Minibinder design against DNA-binding protein HU

Target, DNA-binding protein HU from Bacteroidota: MTKADIITEIISETGSERIDTQKVIETFMKKIKQSLTSGENVYLRGFGSFIIKYRAKKLGRHISKDESIVIPAHNIPAFKPAKSFTELVKKMFL

Starting binder: SNESDRQVARLFLRNAERLFEEAKRKKYADPKQLIYADAEIDWGLESDDPEDAITTFGTAIMIAVDAIEDAEDAEEAAQSQ

Folding the sequences together gives this model.
């Protein structure tokens, strides 16, 4: 399911106009990125949190050679699901 | 339960590995993206915390998906030349 598919389903369910829906969705994504790059997490109660994780230096594998390569220390964005969301996913295996 | 969380982590691992192998088969796959996806899989396998493993394999999935999409875009651009 892509961004375009989500926008189409939102239009179908709410009767909103595509141009407005697209702008709202794109601005929502932009605000999350801006918050994280300014050093602030995004907390969406009942859904999850967008956070920055730190990755220390690691000895990785070279894809085309049988040898190690150094992956430098870096930050990554991550999504941490809310407990209520995780509980829904757990029920998939009952 | 921790066993239930470990089962979810194994599902995420399976998806991460499948997508990583698909990315590796792409003609224009970026080796840097593949190295980083592989590293996230390793971090997830080394994790003693199932919730951290789920998040880490999720990161590997997203890197692999980006690698597949970028490789497909590069292939399409090459065909337009």
């Amino acid at each position: 399911m892509t961004k375009a598919d989500i926008i189409t389903e939102i239009i179908s369910e709410t009767g909103s106009e595509r141009i407005d829906t697209q702008k709202v969705i794109e601005t929502f994504m932009k605000k999350i990125k801006q918050s994280l790059t300014s050093g602030e997490n995004v907390y969406l109660r009942g859904f999850g949190s967008f956070i920055i994780k730190y990755r220390a230096k690691k000895l990785g594998r070279h894809i085309s050679k049988d040898e190690s390569i150094v992956i430098p220390a870096h930050n990554i964005p991550a999504f941490k699901p809310a407990k209520s969301f995780t509980e829904l996913v757990k029920k998939m295996f009952l | 339960s921790n066993e239930s969380d470990r089962q979810v982590a194994r599902l995420f691992l399976r998806n991460a590995e499948r997508l990583f192998e698909e990315a590796k088969r792409k003609k224009y796959a970026d080796p840097k993206q593949l190295i980083y996806a592989d590293a996230e899989i390793d971090w997830g396998l080394e994790s003693d915390d199932p919730e951290d493993a789920i998040t880490t394999f999720g990161t590997a999935i997203m890197i692999a998906v980006d690698a597949i999409e970028d490789a497909e875009d590069a292939e399409e651009a090459a065909q337009s030349q």

All structures and outcomes below were computed, and none was confirmed by experiment.

1. With D5G, Y36P, E40F and D42K in the binder, the complex was predicted to be far less stable than the baseline. No reliable pose emerged. Asp5, Glu40 and Asp42 had formed salt bridges with target Lys90, Arg55 and Arg61, respectively, and Tyr36 had rested against target Ile71 and His74. Removing acids from a basic surface and putting proline in helix 2 were both plausible causes.

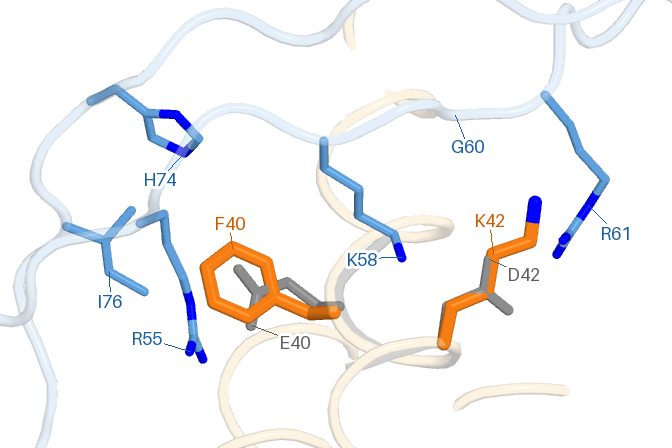
D42K and E40F laid onto the earlier pose near target Arg55, Lys58 and Arg61, with old side chains gray, new ones orange and target residues blue. Throughout, dashed lines are the polar contacts of just the one model drawn; the text goes by what most predictions agree on, which may be fewer bonds.

2. According to the prediction, the L34F, I35M variant bound worse than the baseline. In helix 2, Leu34 and Ile35 had both touched target Ile63, with Ile35 also reaching Ile69 and Ile71. The replacements may have fitted this hydrophobic patch poorly, but the pose was too uncertain to tell.

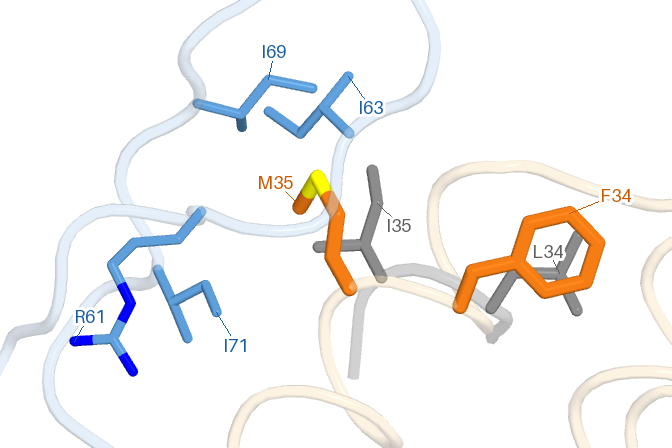
I35M and L34F with target Ile63, Ile69 and Ile71.

3. Mutations V8L and N15Q were predicted to outperform the baseline and were kept. In helix 1, Val8 had touched target Val89 and Lys90; Leu8 lay against Thr86 and Lys90, and binder Ser4 gained a hydrogen bond to Lys90. Position 15 had no lasting contact either way, so the longer reach of leucine was the likelier cause.

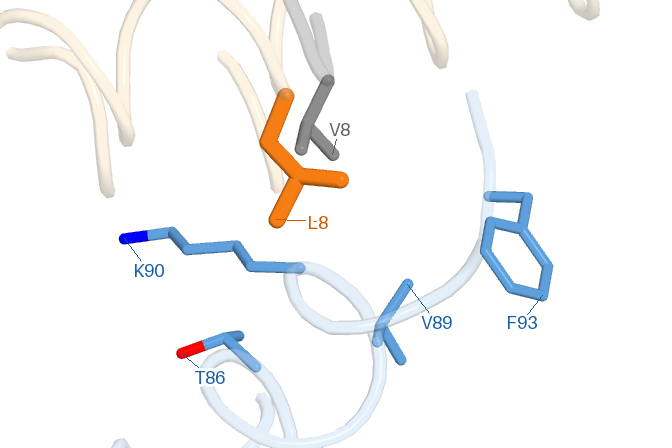
V8L with target Thr86, Val89, Lys90 and Phe93.

4. A37I, A39G, I63L and Q79R left predicted binding about level with the baseline and were not kept. Gly39 gave up alanine's contact with target Lys58, while binder Leu63 settled against target Ile76. Positions 37 and 79 stayed off the interface. New packing on target His62 and Pro72 may have offset the loss of the salt bridges from binder Asp38 and Asp42 to target Arg61.

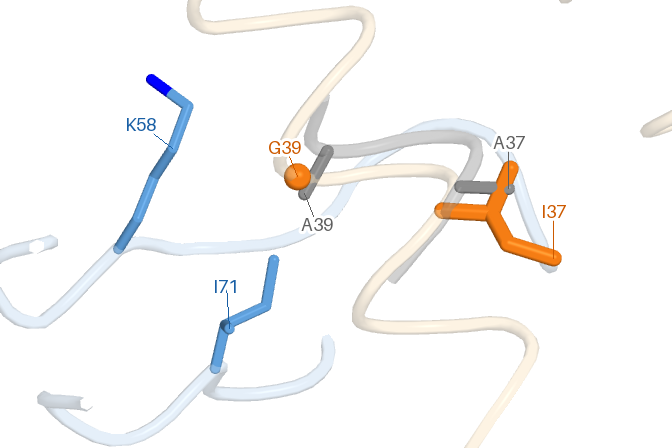
A39G and A37I with target Lys58 and Ile71.

5. With I35A, T56A, M62L and V65E, the modelled complex was about as stable as before, and the baseline stayed. Of its target partners, position 35 retained only Ile69, and Ala56 could not make threonine's hydrogen bonds to target Lys53 and Arg55. Binder positions 62 and 65 made no lasting contact. A new salt bridge from binder Asp42 to target Lys58 perhaps helped compensate.

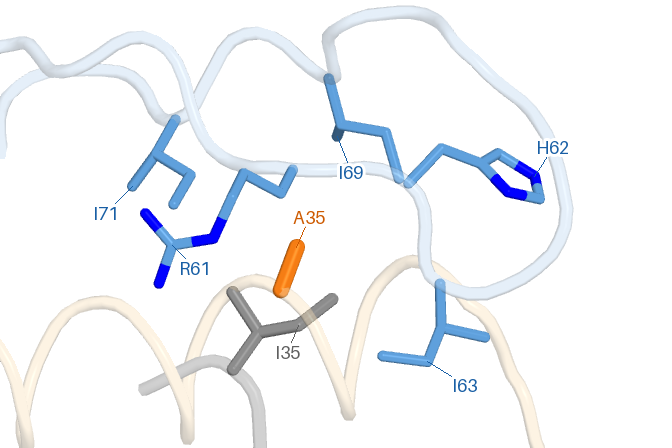
I35A with target Ile63, Ile69 and Ile71.

6. The D5E, E40D variant was predicted to bind far worse than the baseline and could not be placed reliably. Asp5 had paired with target Lys83 and Lys90, and Glu40 with target Arg55. Both mutations preserved charge, suggesting that side-chain length or helix preference mattered at one or both sites.

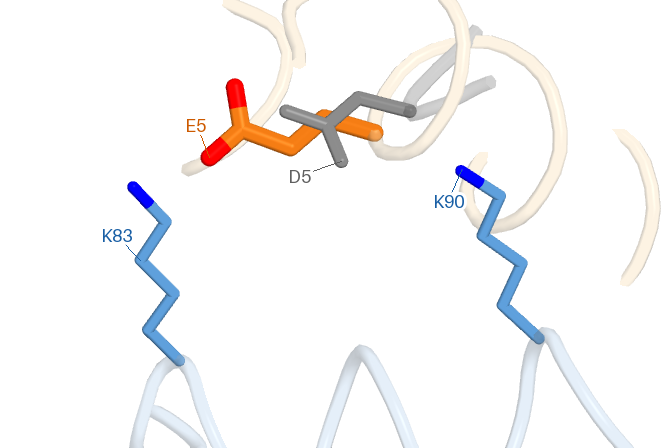
D5E with target Lys83 and Lys90.

7. The pair D5N and L34Y underperformed the baseline in the prediction. Neutral Asn5 escaped the nearby negative charge of target Glu87 but lost the salt bridges to Lys83 and Lys90. Binder Ser4 and Leu8 also let go of that target helix, and Tyr34 only grazed target Ile63. Loosening at either end could have explained the drop.

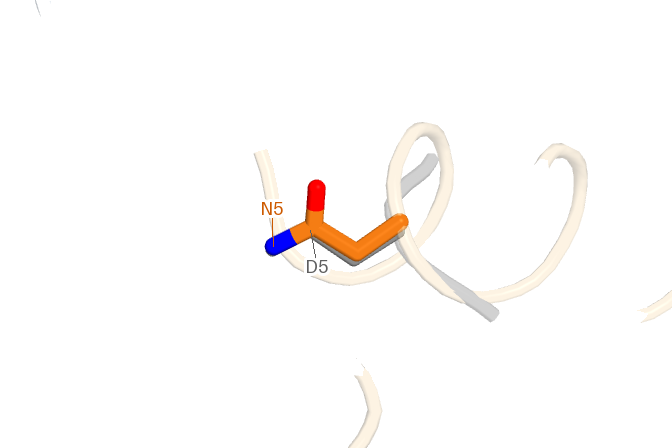
D5N with the old binder laid onto the new pose and no target residue close enough to draw.

8. D5N, F20L, E46D and T55M on the binder took predicted binding below the baseline. Met55 spread over target Ile51, Lys53, Ala78, Phe79 and Lys80, where threonine had made only light contact. However, Asn5 had just a hydrogen bond to target Lys90, Leu20 lost target Ile63, and the shorter Asp46 lost target Lys58. These losses apparently outweighed the added packing.

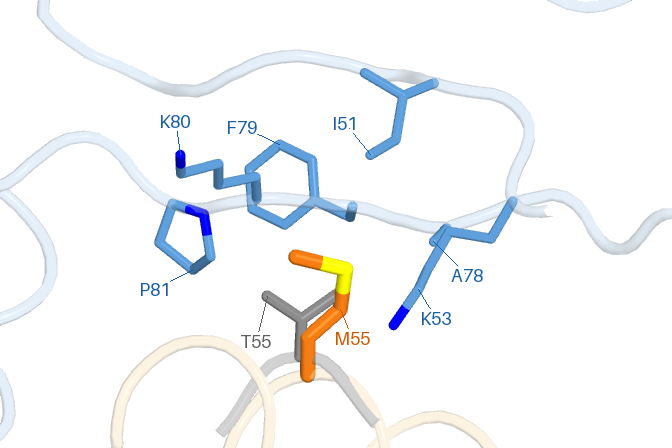
T55M with target Ile51, Lys53, Ala78, Phe79 and Lys80.

9. Once the binder acquired D5L, I35Y, D42N and E51T, the predicted complex was far less stable, with no dependable pose. The mutations removed acids that had paired with target Lys83, Lys90 and Arg61, and put a bulky ring where Ile35 had met the target's isoleucines. Their effects could not be separated.

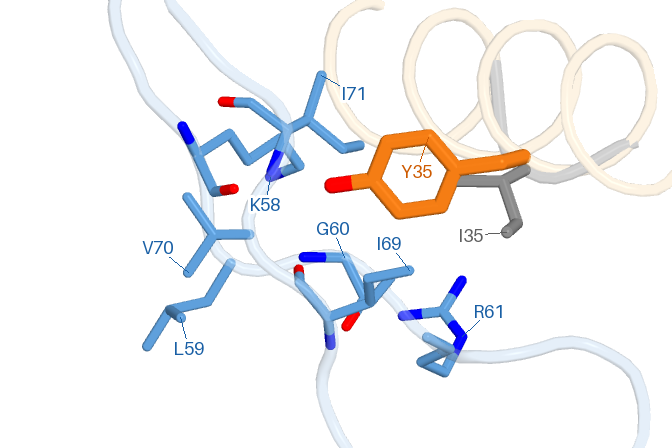
I35Y laid onto the earlier pose near target Arg61, Ile69 and Ile71.

10. By the prediction, the A39D, D66E variant bound better than the baseline and replaced it. Ala39 had touched target Lys58, whereas Asp39 lay against target Ile71; position 66 had no lasting contact. Extra negative charge plausibly suited this basic region, although no new salt bridge appeared to account for the gain.

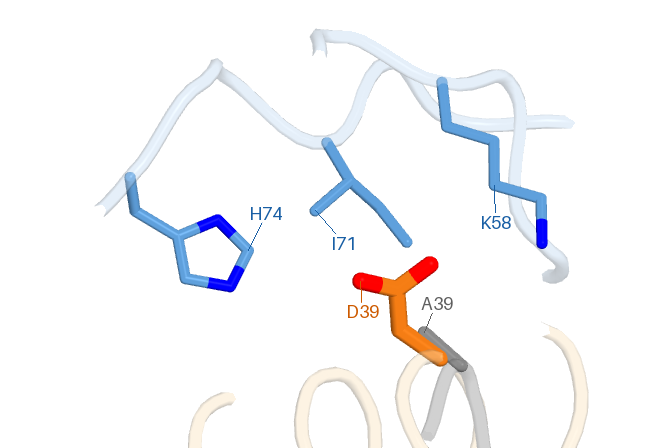
A39D with target Lys58, Ile71 and His74.

11. The set L11M, E17R, K27P and T59A came out ahead of the baseline in the prediction and was carried forward. Leu11 had rested on target Phe93, but Met11 only brushed Leu94, and Ala59 touched target Ile76 more lightly than threonine had. Arg17 and the loop residue Pro27 stayed off the interface. The contacts did not explain the improvement.

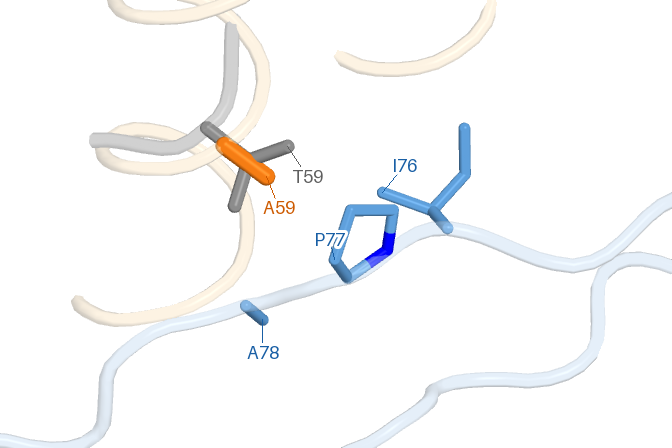
T59A with target Ile76, Pro77 and Ala78.

12. Q15N, K24V, K32I and E40V raised predicted binding and became the baseline. Val40 kept glutamate's packing on target Ile76 without its salt bridge to Arg55, which binder Asp39 took over. Val24 still touched target Ile63, and positions 15 and 32 made no lasting contact. Binder Leu8 gained target Phe93 and Asp38 gained Ile63, while Trp43 lost Lys58 and Thr56 its hydrogen bond to Arg55. Better matching of nonpolar surfaces may have helped.

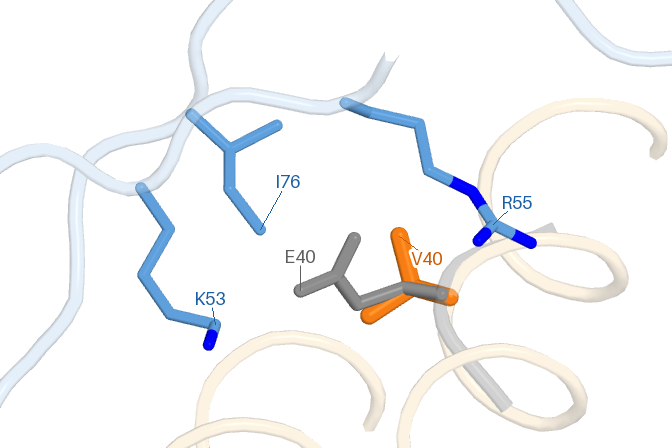
E40V with target Lys53, Arg55 and Ile76.

13. With L34I and E46Q, the complex was computed to be far less stable than the baseline. Ile34 still met target Ile63, but neutral Gln46 only skimmed target Arg55, where Glu46 had bridged both Arg55 and Lys58. Binder Asp42 switched from target Arg61 to Arg55, and Leu8 and Val24 lost packing. The missing charge was the likelier cause.

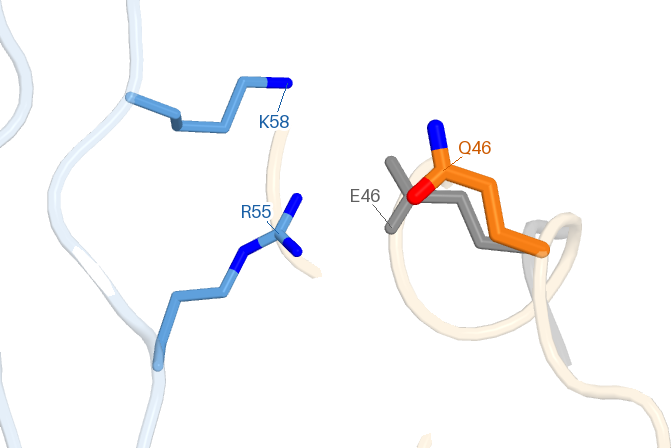
E46Q with target Arg55 and Lys58.

14. The S4G, M11I, Y36L, D52H variant was predicted to bind far worse than the baseline. Gly4 lost the hydrogen bond to target Lys90, Leu36 kept target His74 but not Ile71, and His52 reduced a salt bridge with target Lys53 to a hydrogen bond. Ile11 touched target Phe93 as Met11 by now did, but binder Leu8 lost Lys90 and Phe93. New contacts from binder Glu51 to target Lys80 seemingly could not compensate.

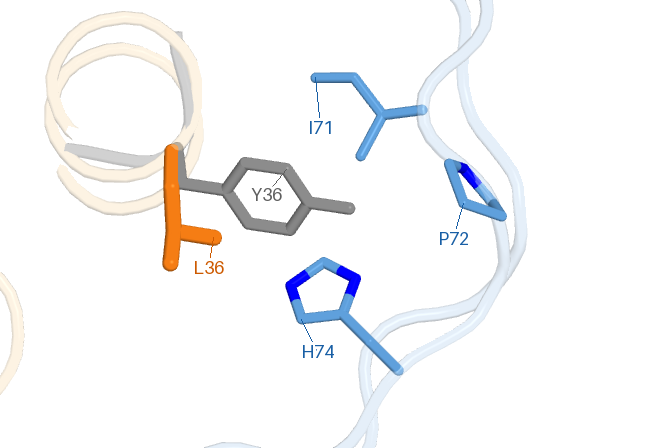
Y36L with target Ile71, Pro72 and His74.

15. Mutations F20K, D39E, E46D and T55S fell far short of the baseline in the prediction. Glu39 and Ser55 preserved their predecessors' contacts, but Asp46 reached only target Arg55, missing Lys58. Lys20 left target Ile63, as did binder Val24 and Leu34, suggesting that the phenylalanine had helped organize a hydrophobic cluster there.

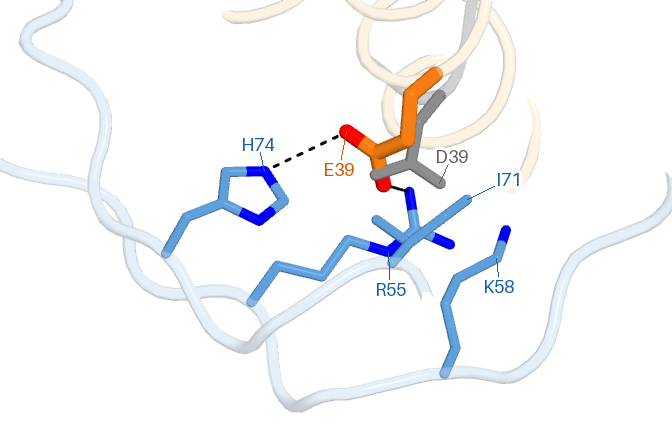
D39E with target Arg55, Lys58 and Ile71.

16. L8I, Y36R, D42E and E46D sent predicted binding far below the baseline. Ile8 held target Lys90 but lost Thr86 and Phe93, Arg36 lost target Ile71 and His74, and Asp46 made neither of glutamate's salt bridges. Glu42 paired with target Lys58 instead of Arg61. The damage was probably shared between helices 1 and 2.

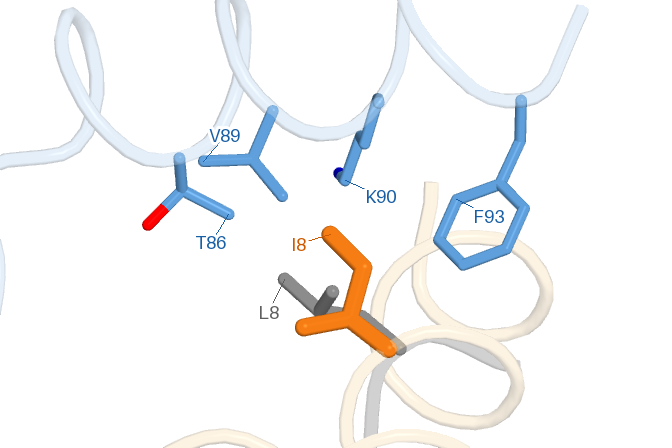
L8I with target Thr86, Lys90 and Phe93.

17. Given D38K, D39A, W43Y and E46K, the modelled complex was far less stable and its pose was unreliable. The acids had engaged target Arg61, Arg55 and Lys58, so lysines there would be expected to meet repulsion. Tyrosine also offered less surface than Trp43, which had covered target Lys53, Tyr54, Arg55 and Ile76.

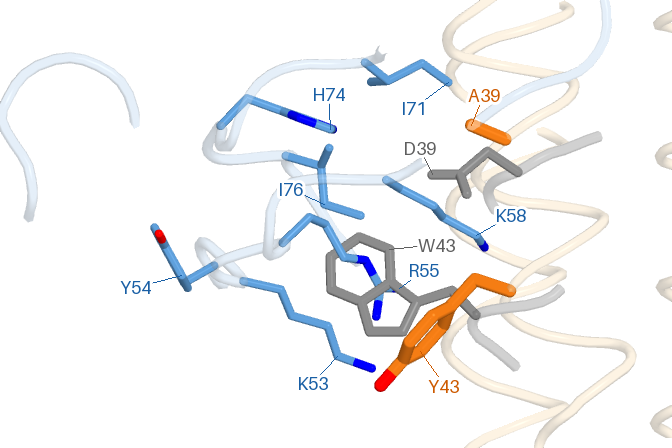
W43Y and D39A with target Lys53, Tyr54, Arg55 and Ile76.

18. The prediction had the Q7E, I35L, D38N, D39P variant binding far worse than the baseline, without a trustworthy pose. Gln7 had only grazed target Phe93, whereas Ile35 had rested on target His62, Ile69 and Ile71. Losing the acids that paired with target Arg61 and Arg55 could have hurt, as could a proline within helix 2.

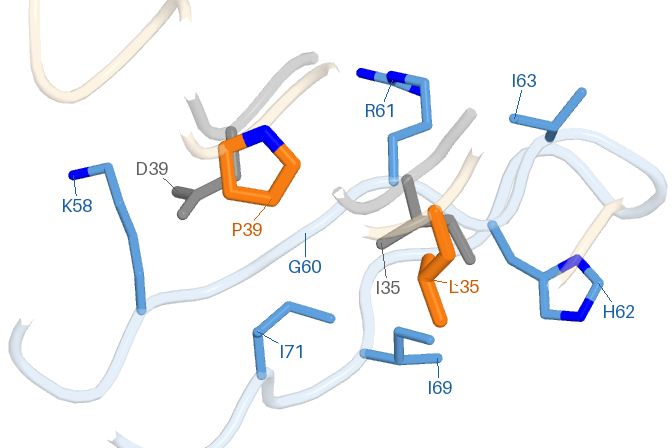
I35L and D39P with target His62, Ile69 and Ile71.

19. D38E and D42E were predicted to underperform the baseline. Both aspartates had paired with target Arg61, and Asp38 had also touched target Ile63. Glu38 found no lasting partner, and Glu42 turned to target Lys58. The longer acids seemed to fit less well, though step 4 had lost the Arg61 bridges without a net penalty.

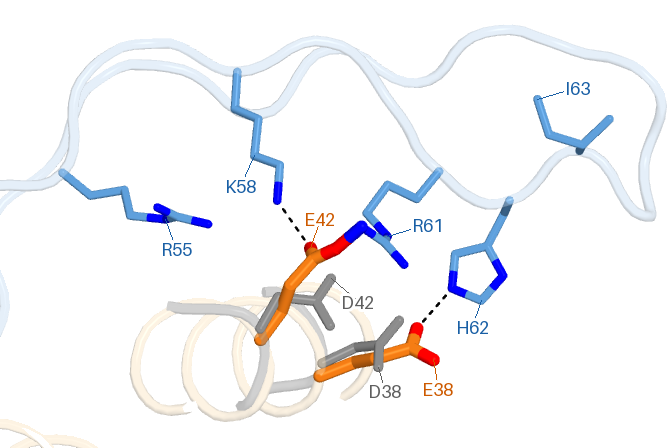
D42E and D38E with target Lys58, Arg61 and Ile63.

The best design came from step 12 and was predicted to bind far better than the start, with a confidently modelled interface. It carried V8L, L11M, E17R, K24V, K27P, K32I, A39D, E40V, T59A and D66E.

Final binder: SNESDRQLARMFLRNARRLFEEAVRKPYADPIQLIYADDVIDWGLESDDPEDAITTFGAAIMIAVEAIEDAEDAEEAAQSQ

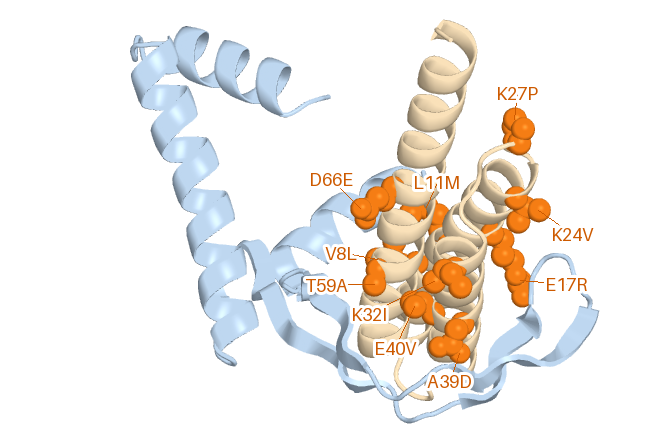
The whole final complex, with the target pale blue, the binder pale orange and side chains that differ from the start as orange spheres.

The predictions favored acids facing the target's basic residues: binder Asp38 and Asp42 at Arg61, Asp39 at Arg55, Glu46 at Arg55 and Lys58, Asp52 at Lys53, Glu51 at Lys83, and Asp5 at Lys90. Binder Ser4 and Thr56 added hydrogen bonds to target Lys90 and Lys53.

They also favored nonpolar packing: binder Phe20, Val24 and Leu34 around target Ile63, Ile35 and Tyr36 on target Ile71 and its neighbors, Val40 and the broad ring of Trp43 on target Ile76, and Leu8 and Met11 on target Phe93.

They disfavored sets that removed, reversed or resized the acids at binder positions 5, 38, 42 and 46, put aromatics at 34 or 35, or placed proline in helix 2. Because mutations always came in groups, each preference remained an inference.